# Reading a Minibinder's Interface with a Large Polyvalent Protein-Associated Domain

Let's begin with the surface the binder covers. It is mostly helical, with a hydrophobic middle of leucine, valine, proline and tyrosine, and a rim of charged and polar side chains. It belongs to our target, a large polyvalent protein-associated domain-containing protein from Eubacteriales.

Here is the target: MEDEMDSRRLQELYPIMARRLQPYVEEVCTRLEYPGSMMYDEYPDRLSLLRQAKSVWEEARAQENFEEPEPKWEQLQDLIGVLLLQEMLRRRKKNRSGWR

And here is our starting design, a 78-residue minibinder: TMEEIILVAKYLLRLAKILIKLIKFAKKSKDKKEKKRLTENAIAFADFLRQVAKNIKEAVIDEVKRQARKAGGEDDDD

The predicted pose of the binder on its target:
């Protein structure tokens, strides 16, 4: 699985990584701003959420140069999942606040 | 939805385990610079997790209000 030293380096980077990944999370959520998308689904399935979270990672990898060792998707899955879900919930709140 | 809130809470618990590991590394470090750096990162990560917990709380309150309105419509939580 993971090496304890590698895990330590990733854990040290998590706050920085969260900030670097946020724009890509927002971009993915912007692509989901349409009627019928999973963002407005009452019962989004976990697999669809994971696909979007992986898309966030892939876009970040394409545009950013991460230092070696590059983080692996499996090591960032939980972090990106939190960021994505928080942004989706935030956008749903903004849509409702305009109504109330 | 509630399912999404539960999923975020599950991820939060996993990240909290990582924070505990980072704290243990900081306590074991004998290098003063490394210990200071690990401690600062742990504080920053703890603050991030605190913000996630706050967002979960707000989302739970929102979802409870939404479900109450759908279920009865008479219980209006102003």
């Amino acid at each position: 699985m993971e090496d304890e030293m590698d895990s330590r380096r990733l854990q040290e980077l998590y706050p920085i990584m969260a900030r670097r990944l946020q724009p890509y999370v927002e971009e993915v959520c912007t692509r989901l701003e349409y009627p019928g998308s999973m963002m407005y689904d009452e019962y989004p399935d976990r697999l669809s959420l994971l696909r979007q979270a992986k898309s966030v990672w892939e876009e970040a990898r394409a545009q950013e140069n991460f230092e070696e060792p590059e983080p692996k998707w499996e090591q960032l899955q939980d972090l990106i999942g939190v960021l994505l879900l928080q942004e989706m919930l935030r956008r749903r709140k903004k849509n409702r606040s305009g109504w109330r | 939805t509630m399912e999404e809130i539960i999923l975020v809470a599950k991820y939060l618990l996993r990240l909290a385990k990582i924070l505990i590991k980072l704290i243990k590394f900081a306590k074991k470090s004998k290098d003063k610079k490394e210990k200071k750096r690990l401690t600062e990162n742990a504080i920053a990560f703890a603050d991030f997790l605190r913000q996630v917990a706050k967002n979960i709380k707000e989302a739970v309150i929102d979802e409870v209000k939404r479900q109450a309105r759908k279920a009865g419509g008479e219980d209006d939580d102003d």

The binder lays two helices across this surface. In the middle they meet target Tyr14, Pro15, Leu79, Val82 and Leu85; around the rim, target Glu12, Glu42, Asp78, Arg92 and Lys93. Every structure and outcome we discuss is a prediction, with no experimental measurement behind it.

Each trial mutates the best binder so far, which we call the reference. Mutations carry forward only when a variant becomes the new reference.

## Trial 1: Positions 55 and 69

We start in helix 2, changing asparagine 55 to histidine and arginine 69 to leucine. Asn55 hydrogen-bonds to target Gln86, while Arg69 has no consistent partner.

The variant ranks worse. It cannot be placed reliably on the target, so losing that hydrogen bond is only a possible explanation.

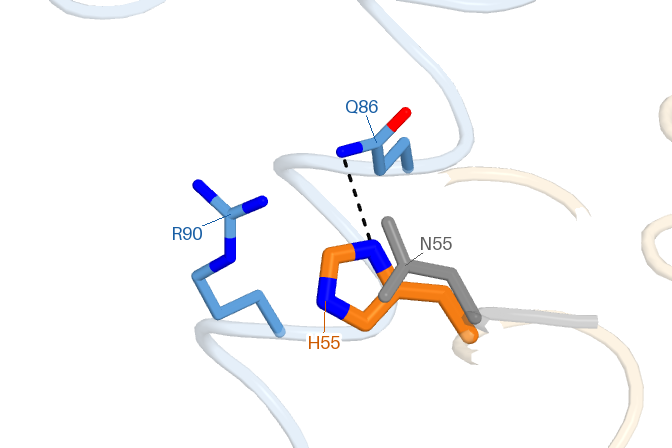
Asparagine 55 to histidine, with the old side chain gray, the new one orange, and target Gln86 and Arg90 blue. Only one of the repeated predictions is pictured each time, with dashes for its possible hydrogen bonds; only those that persist from model to model count as bonds in the text.

## Trial 2: Positions 11 and 25

In helix 1, we take tyrosine 11 to methionine and phenylalanine 25 to arginine. The tyrosine lies against target Asp78, Gly81, Val82 and Leu85; the phenylalanine against target Glu4 and Arg8.

The modelled interaction gets stronger, and this becomes the reference. Met11 keeps the same partners. Arg25 forms a salt bridge with target Glu12 and hydrogen bonds to target Gln11 and the Arg8 backbone, despite Arg8's like charge. Arginine plausibly suits this polar rim better, though either mutation could be responsible.

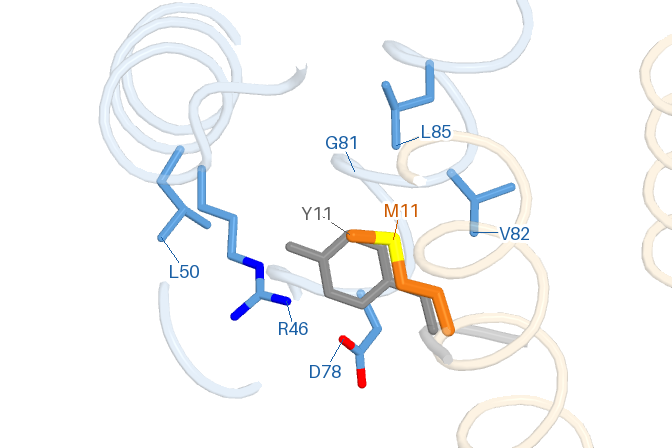
Tyrosine 11 to methionine, with target Asp78, Gly81, Val82 and Leu85.

## Trial 3: Positions 1 and 62

Next come threonine 1 to asparagine and aspartate 62 to tyrosine. The terminal threonine hydrogen-bonds to the backbone of target Glu42, and Asp62, in helix 2, pairs with target Arg96.

This scores below the reference. Both new residues merely brush the target, and binder Glu4 loses its salt bridge to target Arg92. The missing polar links probably account for the drop.

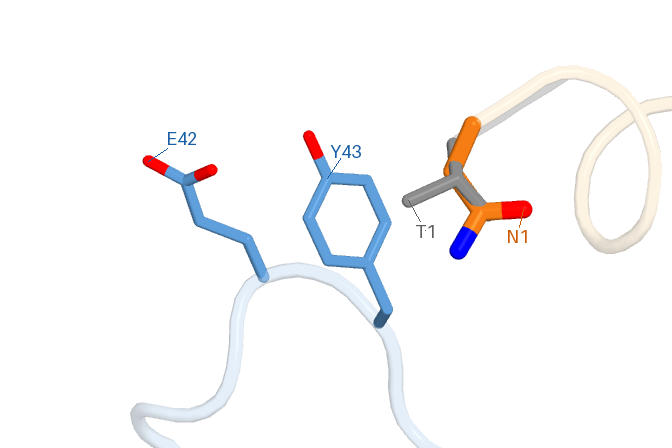
Threonine 1 to asparagine near target Glu42 and Tyr43, with the old binder overlaid on the new pose.

## Trial 4: Positions 14 and 48

Consider arginine 14 to glycine with phenylalanine 48 to leucine. Arg14, in helix 1, forms a salt bridge with target Asp78. Phe48, in helix 2, rests on target Ala18, Leu79 and Leu83.

The pair is predicted to be strongly deleterious, and no dependable bound arrangement emerges. Glycine removes a charge and may loosen the helix, while leucine offers less bulk; we cannot separate those effects here.

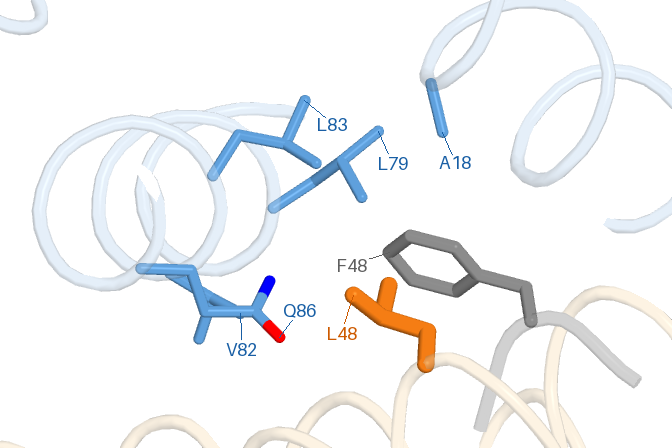
Phenylalanine 48 to leucine, with target Ala18, Leu79 and Leu83.

## Trial 5: Positions 14 and 55

Now we change arginine 14 to aspartate and asparagine 55 to histidine. Their present partners are target Asp78 and Gln86, respectively.

The design ranks far worse, and its placement is uncertain. An aspartate facing target Asp78 would probably replace attraction with repulsion, although the histidine may contribute too.

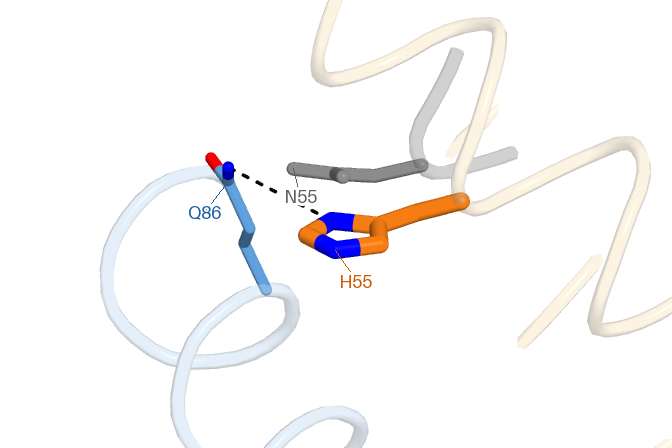
Asparagine 55 to histidine, beside target Gln86.

## Trial 6: Positions 8 and 41

Here we have valine 8 to leucine in helix 1 and asparagine 41 to isoleucine in helix 2. The valine touches target Leu85; the asparagine only grazes target Glu12 and Pro15.

Together they are predicted to strengthen binding, giving us a new reference. Leu8 reaches target Val82 and Gln86 as well as Leu85, and Ile41 settles against target Glu12 and Pro15. Fuller packing at either site, or both, is the likely reason.

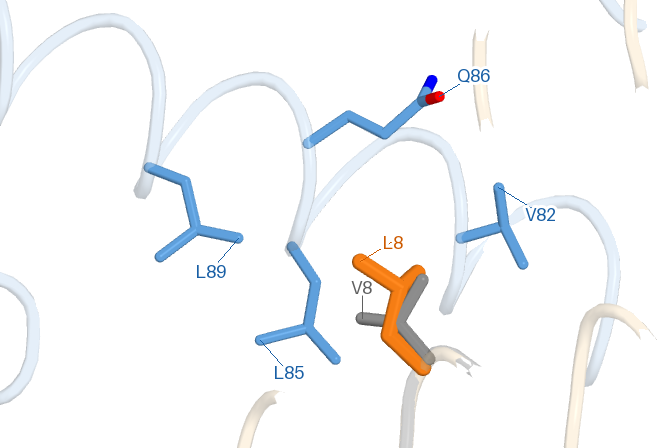
Valine 8 to leucine, with target Val82, Leu85, Gln86 and Leu89.

## Trial 7: Positions 3 and 12

Within helix 1, we change glutamate 3 to isoleucine and leucine 12 to alanine. Glu3 leans on target Tyr43, and Leu12 scarcely reaches target Val82.

The variant scores above the reference and replaces it. Both positions keep their partners, while binder Lys21 and Leu22 lose contact with target Gln11 and Glu12, respectively. The contacts don't explain this gain.

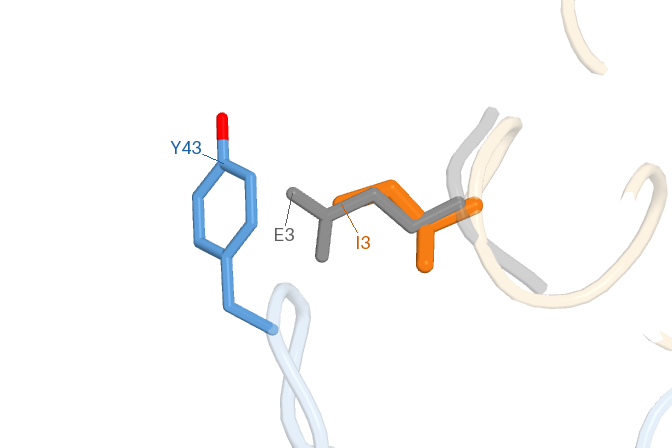
Glutamate 3 to isoleucine, beside target Tyr43.

## Trial 8: Positions 7 and 22

On the same helix, take leucine 7 to methionine and leucine 22 to alanine. Leu7 lightly touches target Leu49 and Leu85, and Leu22 sits against target Gln11.

The modelled interaction gets weaker. Met7 contacts target Arg46 and Leu49, and Ala22 still meets target Gln11, but binder Arg25 loses its hydrogen bond to that glutamine. Perhaps the larger leucine helps position the arginine.

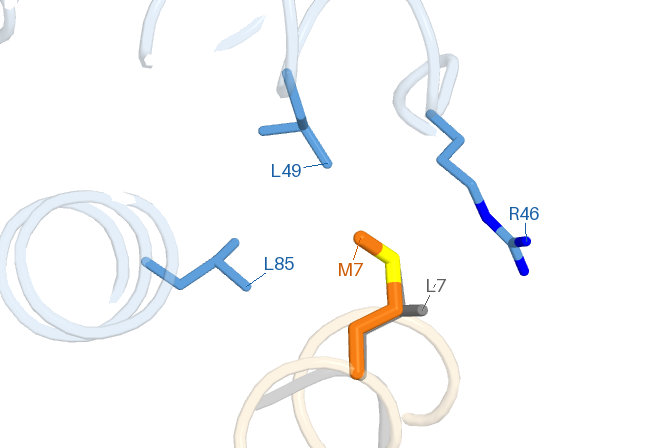
Leucine 7 to methionine, with target Arg46, Leu49 and Leu85.

## Trial 9: Positions 48 and 66

Phenylalanine 48 to leucine returns, now with arginine 66 to lysine, also in helix 2. The ring covers target Ala18, Leu79 and Leu83, and the arginine pairs with target Glu42.

The combination is predicted to be neutral, so the reference stays. Leu48 retains only target Ala18, and Lys66 loses the salt bridge. That tolerance points toward the glycine as the problem in trial 4, though the reference has since changed.

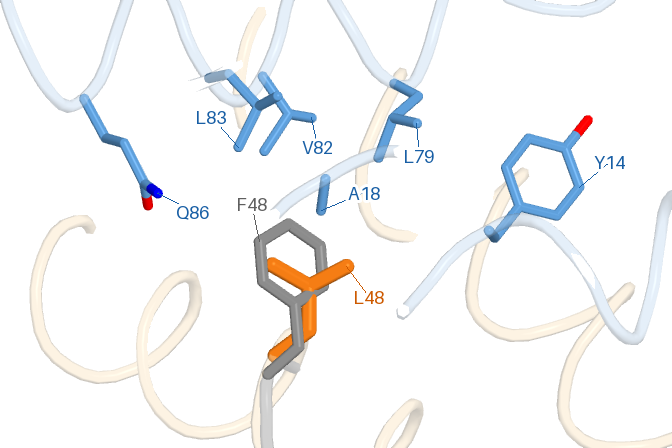
Phenylalanine 48 to leucine, with target Tyr14, Ala18, Leu79 and Leu83.

## Trial 10: Position 1

This time there is a single mutation, threonine 1 to serine. The threonine touches target Glu42 and hydrogen-bonds to its backbone.

Serine is predicted to be beneficial, and it joins the reference. Yet it loses the hydrogen bond and only skims target Glu42, Pro44 and Arg92, so the contacts leave the improvement unexplained.

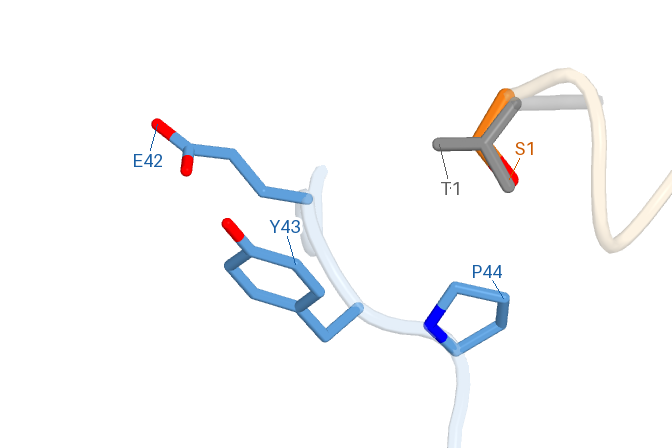
Threonine 1 to serine, with target Glu42, Tyr43 and Pro44.

## Trial 11: Position 11

What about methionine 11 to leucine? The methionine stretches across target Asp78, Gly81, Val82 and Leu85.

The ranking hardly moves, and we keep methionine. Leu11 holds only target Asp78 and Gly81, while binder Ile5 picks up target Leu89, which may compensate.

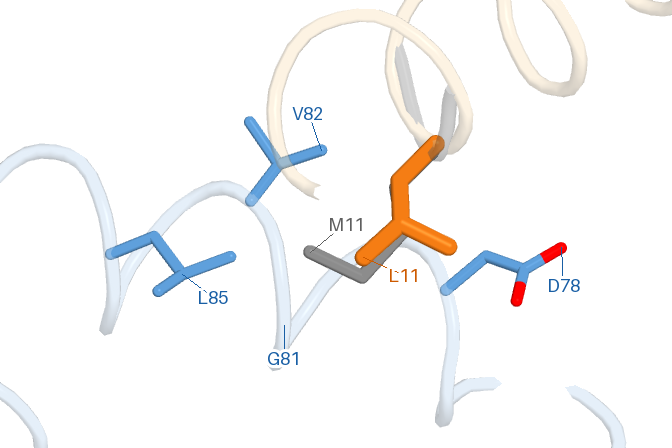
Methionine 11 to leucine, with target Asp78, Gly81, Val82 and Leu85.

## Trial 12: Position 15

One helical turn along, we change leucine 15 to tyrosine. The leucine nestles among target Tyr14, Asp78, Leu79 and Val82.

This scores far below the reference. Tyr15 hydrogen-bonds to the backbone of target Leu79 but gives up target Asp78 and Val82, and binder Met11 and Arg14 also lose packing. The ring seems too bulky for this central site.

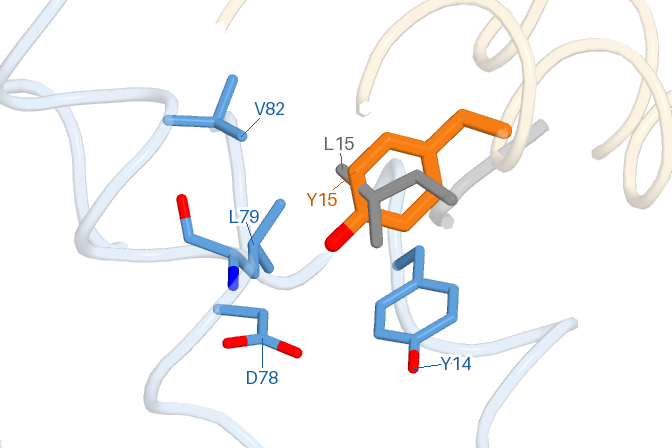
Leucine 15 to tyrosine, among target Tyr14, Asp78, Leu79 and Val82.

## Trial 13: Positions 11 and 21

Now take methionine 11 to lysine and lysine 21 to glutamate, both in helix 1. Met11 covers target Asp78, Gly81, Val82 and Leu85; Lys21 just brushes target Gln11.

Predicted binding is about the same, and the reference stands. Lys11 trades target Val82 and Leu85 for a salt bridge with target Asp78, possibly an even exchange. Binder Glu21 remains peripheral.

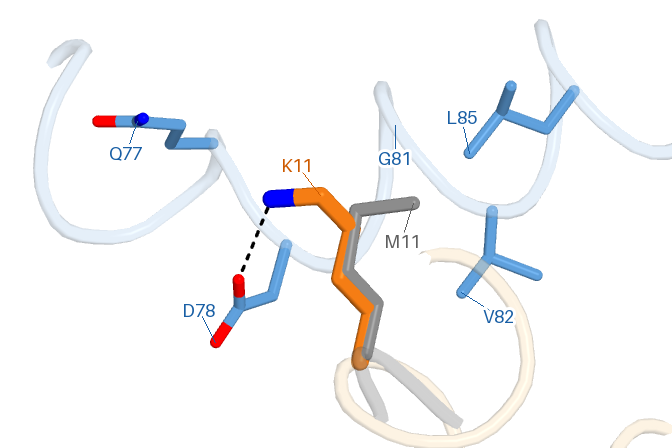
Methionine 11 to lysine, with target Asp78, Gly81, Val82 and Leu85.

## Trial 14: Positions 45 and 52

In helix 2, we change phenylalanine 45 to tyrosine and valine 52 to glutamate. Phe45 rests on target Tyr14 and Pro15, and Val52 on target Val82.

These mutations are predicted to weaken binding sharply. Those contacts survive, and Glu52 even adds a hydrogen bond to target Gln86. The cost may lie in stripping water from a hydroxyl or a charge against a hydrophobic surface.

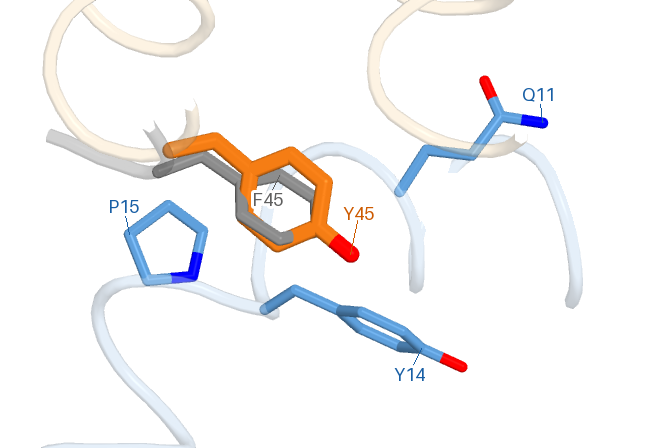
Phenylalanine 45 to tyrosine, with target Gln11, Tyr14 and Pro15.

## Trial 15: Positions 38 and 41

Earlier in that helix, we take leucine 38 to glutamine and isoleucine 41 to histidine. Both contact target Glu12, and the isoleucine also meets target Pro15.

The result ranks worse. Gln38 has no stable contact, and His41 keeps only target Glu12. Nonpolar packing appears useful here, even beside a charged residue.

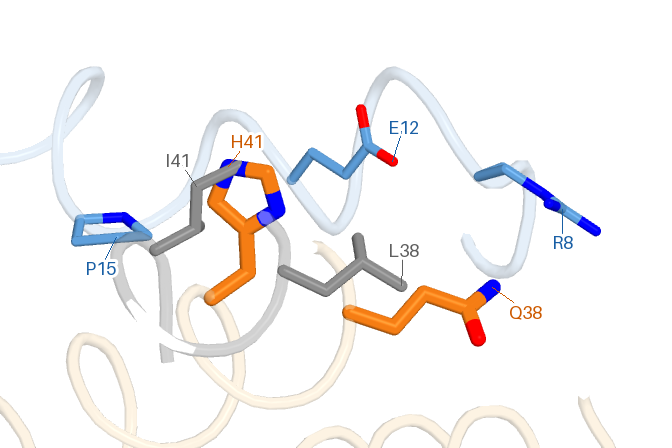
Isoleucine 41 to histidine and leucine 38 to glutamine, with target Arg8, Glu12 and Pro15.

## Trial 16: Positions 1 and 45

Here serine 1 to valine accompanies phenylalanine 45 to tyrosine. The serine skims target Glu42, Pro44 and Arg92; the ring lies on target Tyr14 and Pro15.

The modelled interaction gets much weaker. Val1 makes a backbone hydrogen bond with target Glu42 and touches target Arg92, and Tyr45 keeps the ring's partners. Binder Leu7 and Met11, however, lose some packing. Tyr45 is common to this drop and trial 14, making its hydroxyl a suspect, though neither trial isolates it.

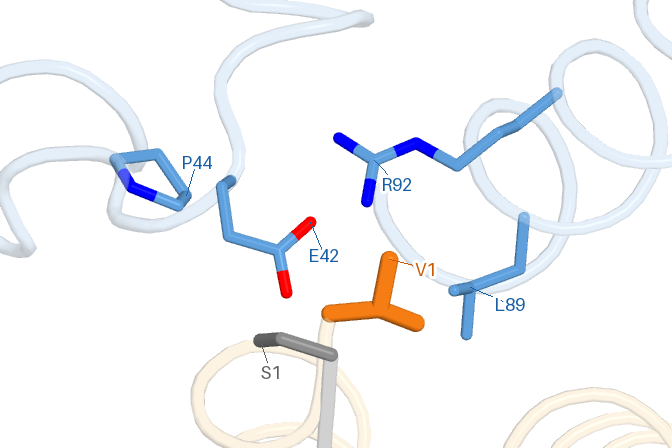
Serine 1 to valine, with target Glu42, Pro44, Leu89 and Arg92.

## Trial 17: Positions 18 and 39

Consider isoleucine 18 to serine and threonine 39 to isoleucine. Ile18, in helix 1, contacts target Gln11 and Tyr14; Thr39, in helix 2, makes no lasting target contact.

The variant scores about level with the reference, which we retain. Ser18 still meets target Tyr14, and Ile39 stays off the interface. Bulk at position 18 seems dispensable.

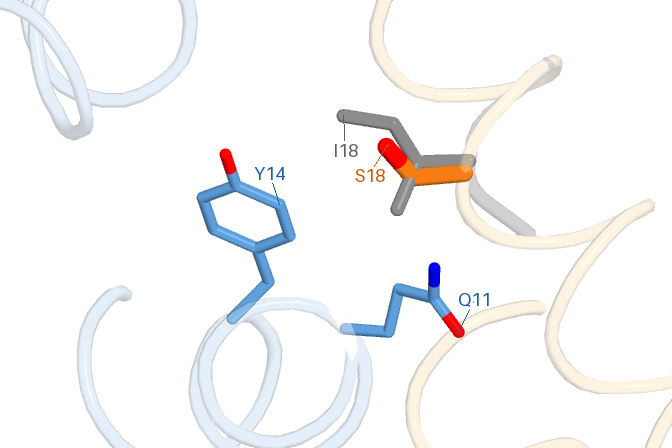
Isoleucine 18 to serine, with target Gln11 and Tyr14.

## Trial 18: Positions 14 and 15

We turn to arginine 14 to proline and leucine 15 to valine. The arginine pairs with target Asp78, and the leucine sits among target Tyr14, Asp78, Leu79 and Val82.

The change is predicted to be deleterious. Pro14 touches target Asp78 without a salt bridge, and binder Val15 and Met11 both lose target Val82. Lost charge, shorter reach and proline's strain on the helix could all contribute.

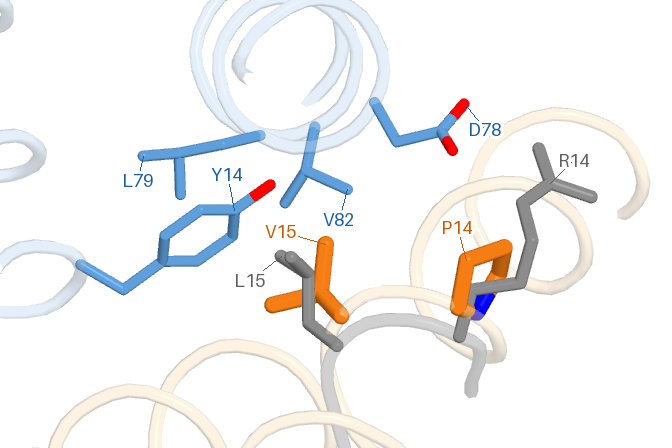
Leucine 15 to valine and arginine 14 to proline, with target Tyr14, Asp78, Leu79 and Val82.

## What this target wants

Our best design comes from trial 10 and ranks far better than the start. It carries Ser1, Ile3, Leu8, Met11, Ala12, Arg25 and Ile41.

Here is its sequence: SMIEIILLAKMALRLAKILIKLIKRAKKSKDKKEKKRLTEIAIAFADFLRQVAKNIKEAVIDEVKRQARKAGGEDDDD

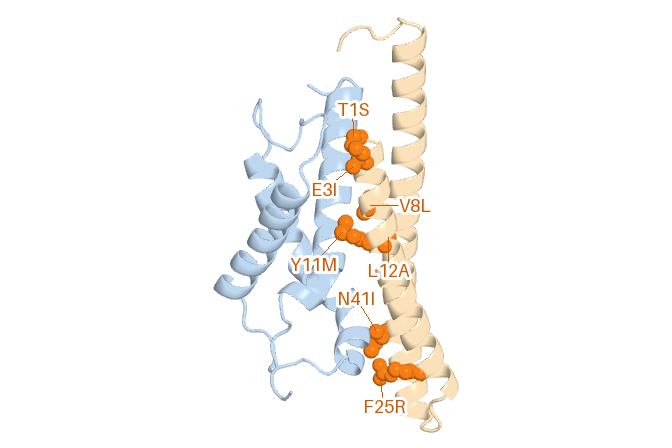
The whole final complex, with the target pale blue, the binder pale orange, and side chains that differ from the start as orange spheres.

The predictions favor a well-fitted hydrophobic center. Binder Leu15 is the clearest case, lodged among target Tyr14, Leu79 and Val82. Around it, on evidence from paired mutations, they favor binder Leu8 and Val52 against target Val82, binder Phe45 and Ile41 over target Pro15, and binder Leu38 beside target Glu12.

At the rim, they favor complementary polar groups: binder Arg14 facing target Asp78, binder Arg25 facing target Gln11 and Glu12, and possibly binder Asn55 facing target Gln86. Serine is preferred at binder position 1. Position 11 accepts methionine, leucine or lysine, and positions 18, 21, 48 and 66 also show some latitude.

The predictions argue against tyrosine at binder position 15 and, less certainly, against acidic or helix-breaking residues at 14 and added polarity at 38, 41, 45 or 52. On this surface, they favor keeping the center snug and nonpolar over adding a hydrogen bond there.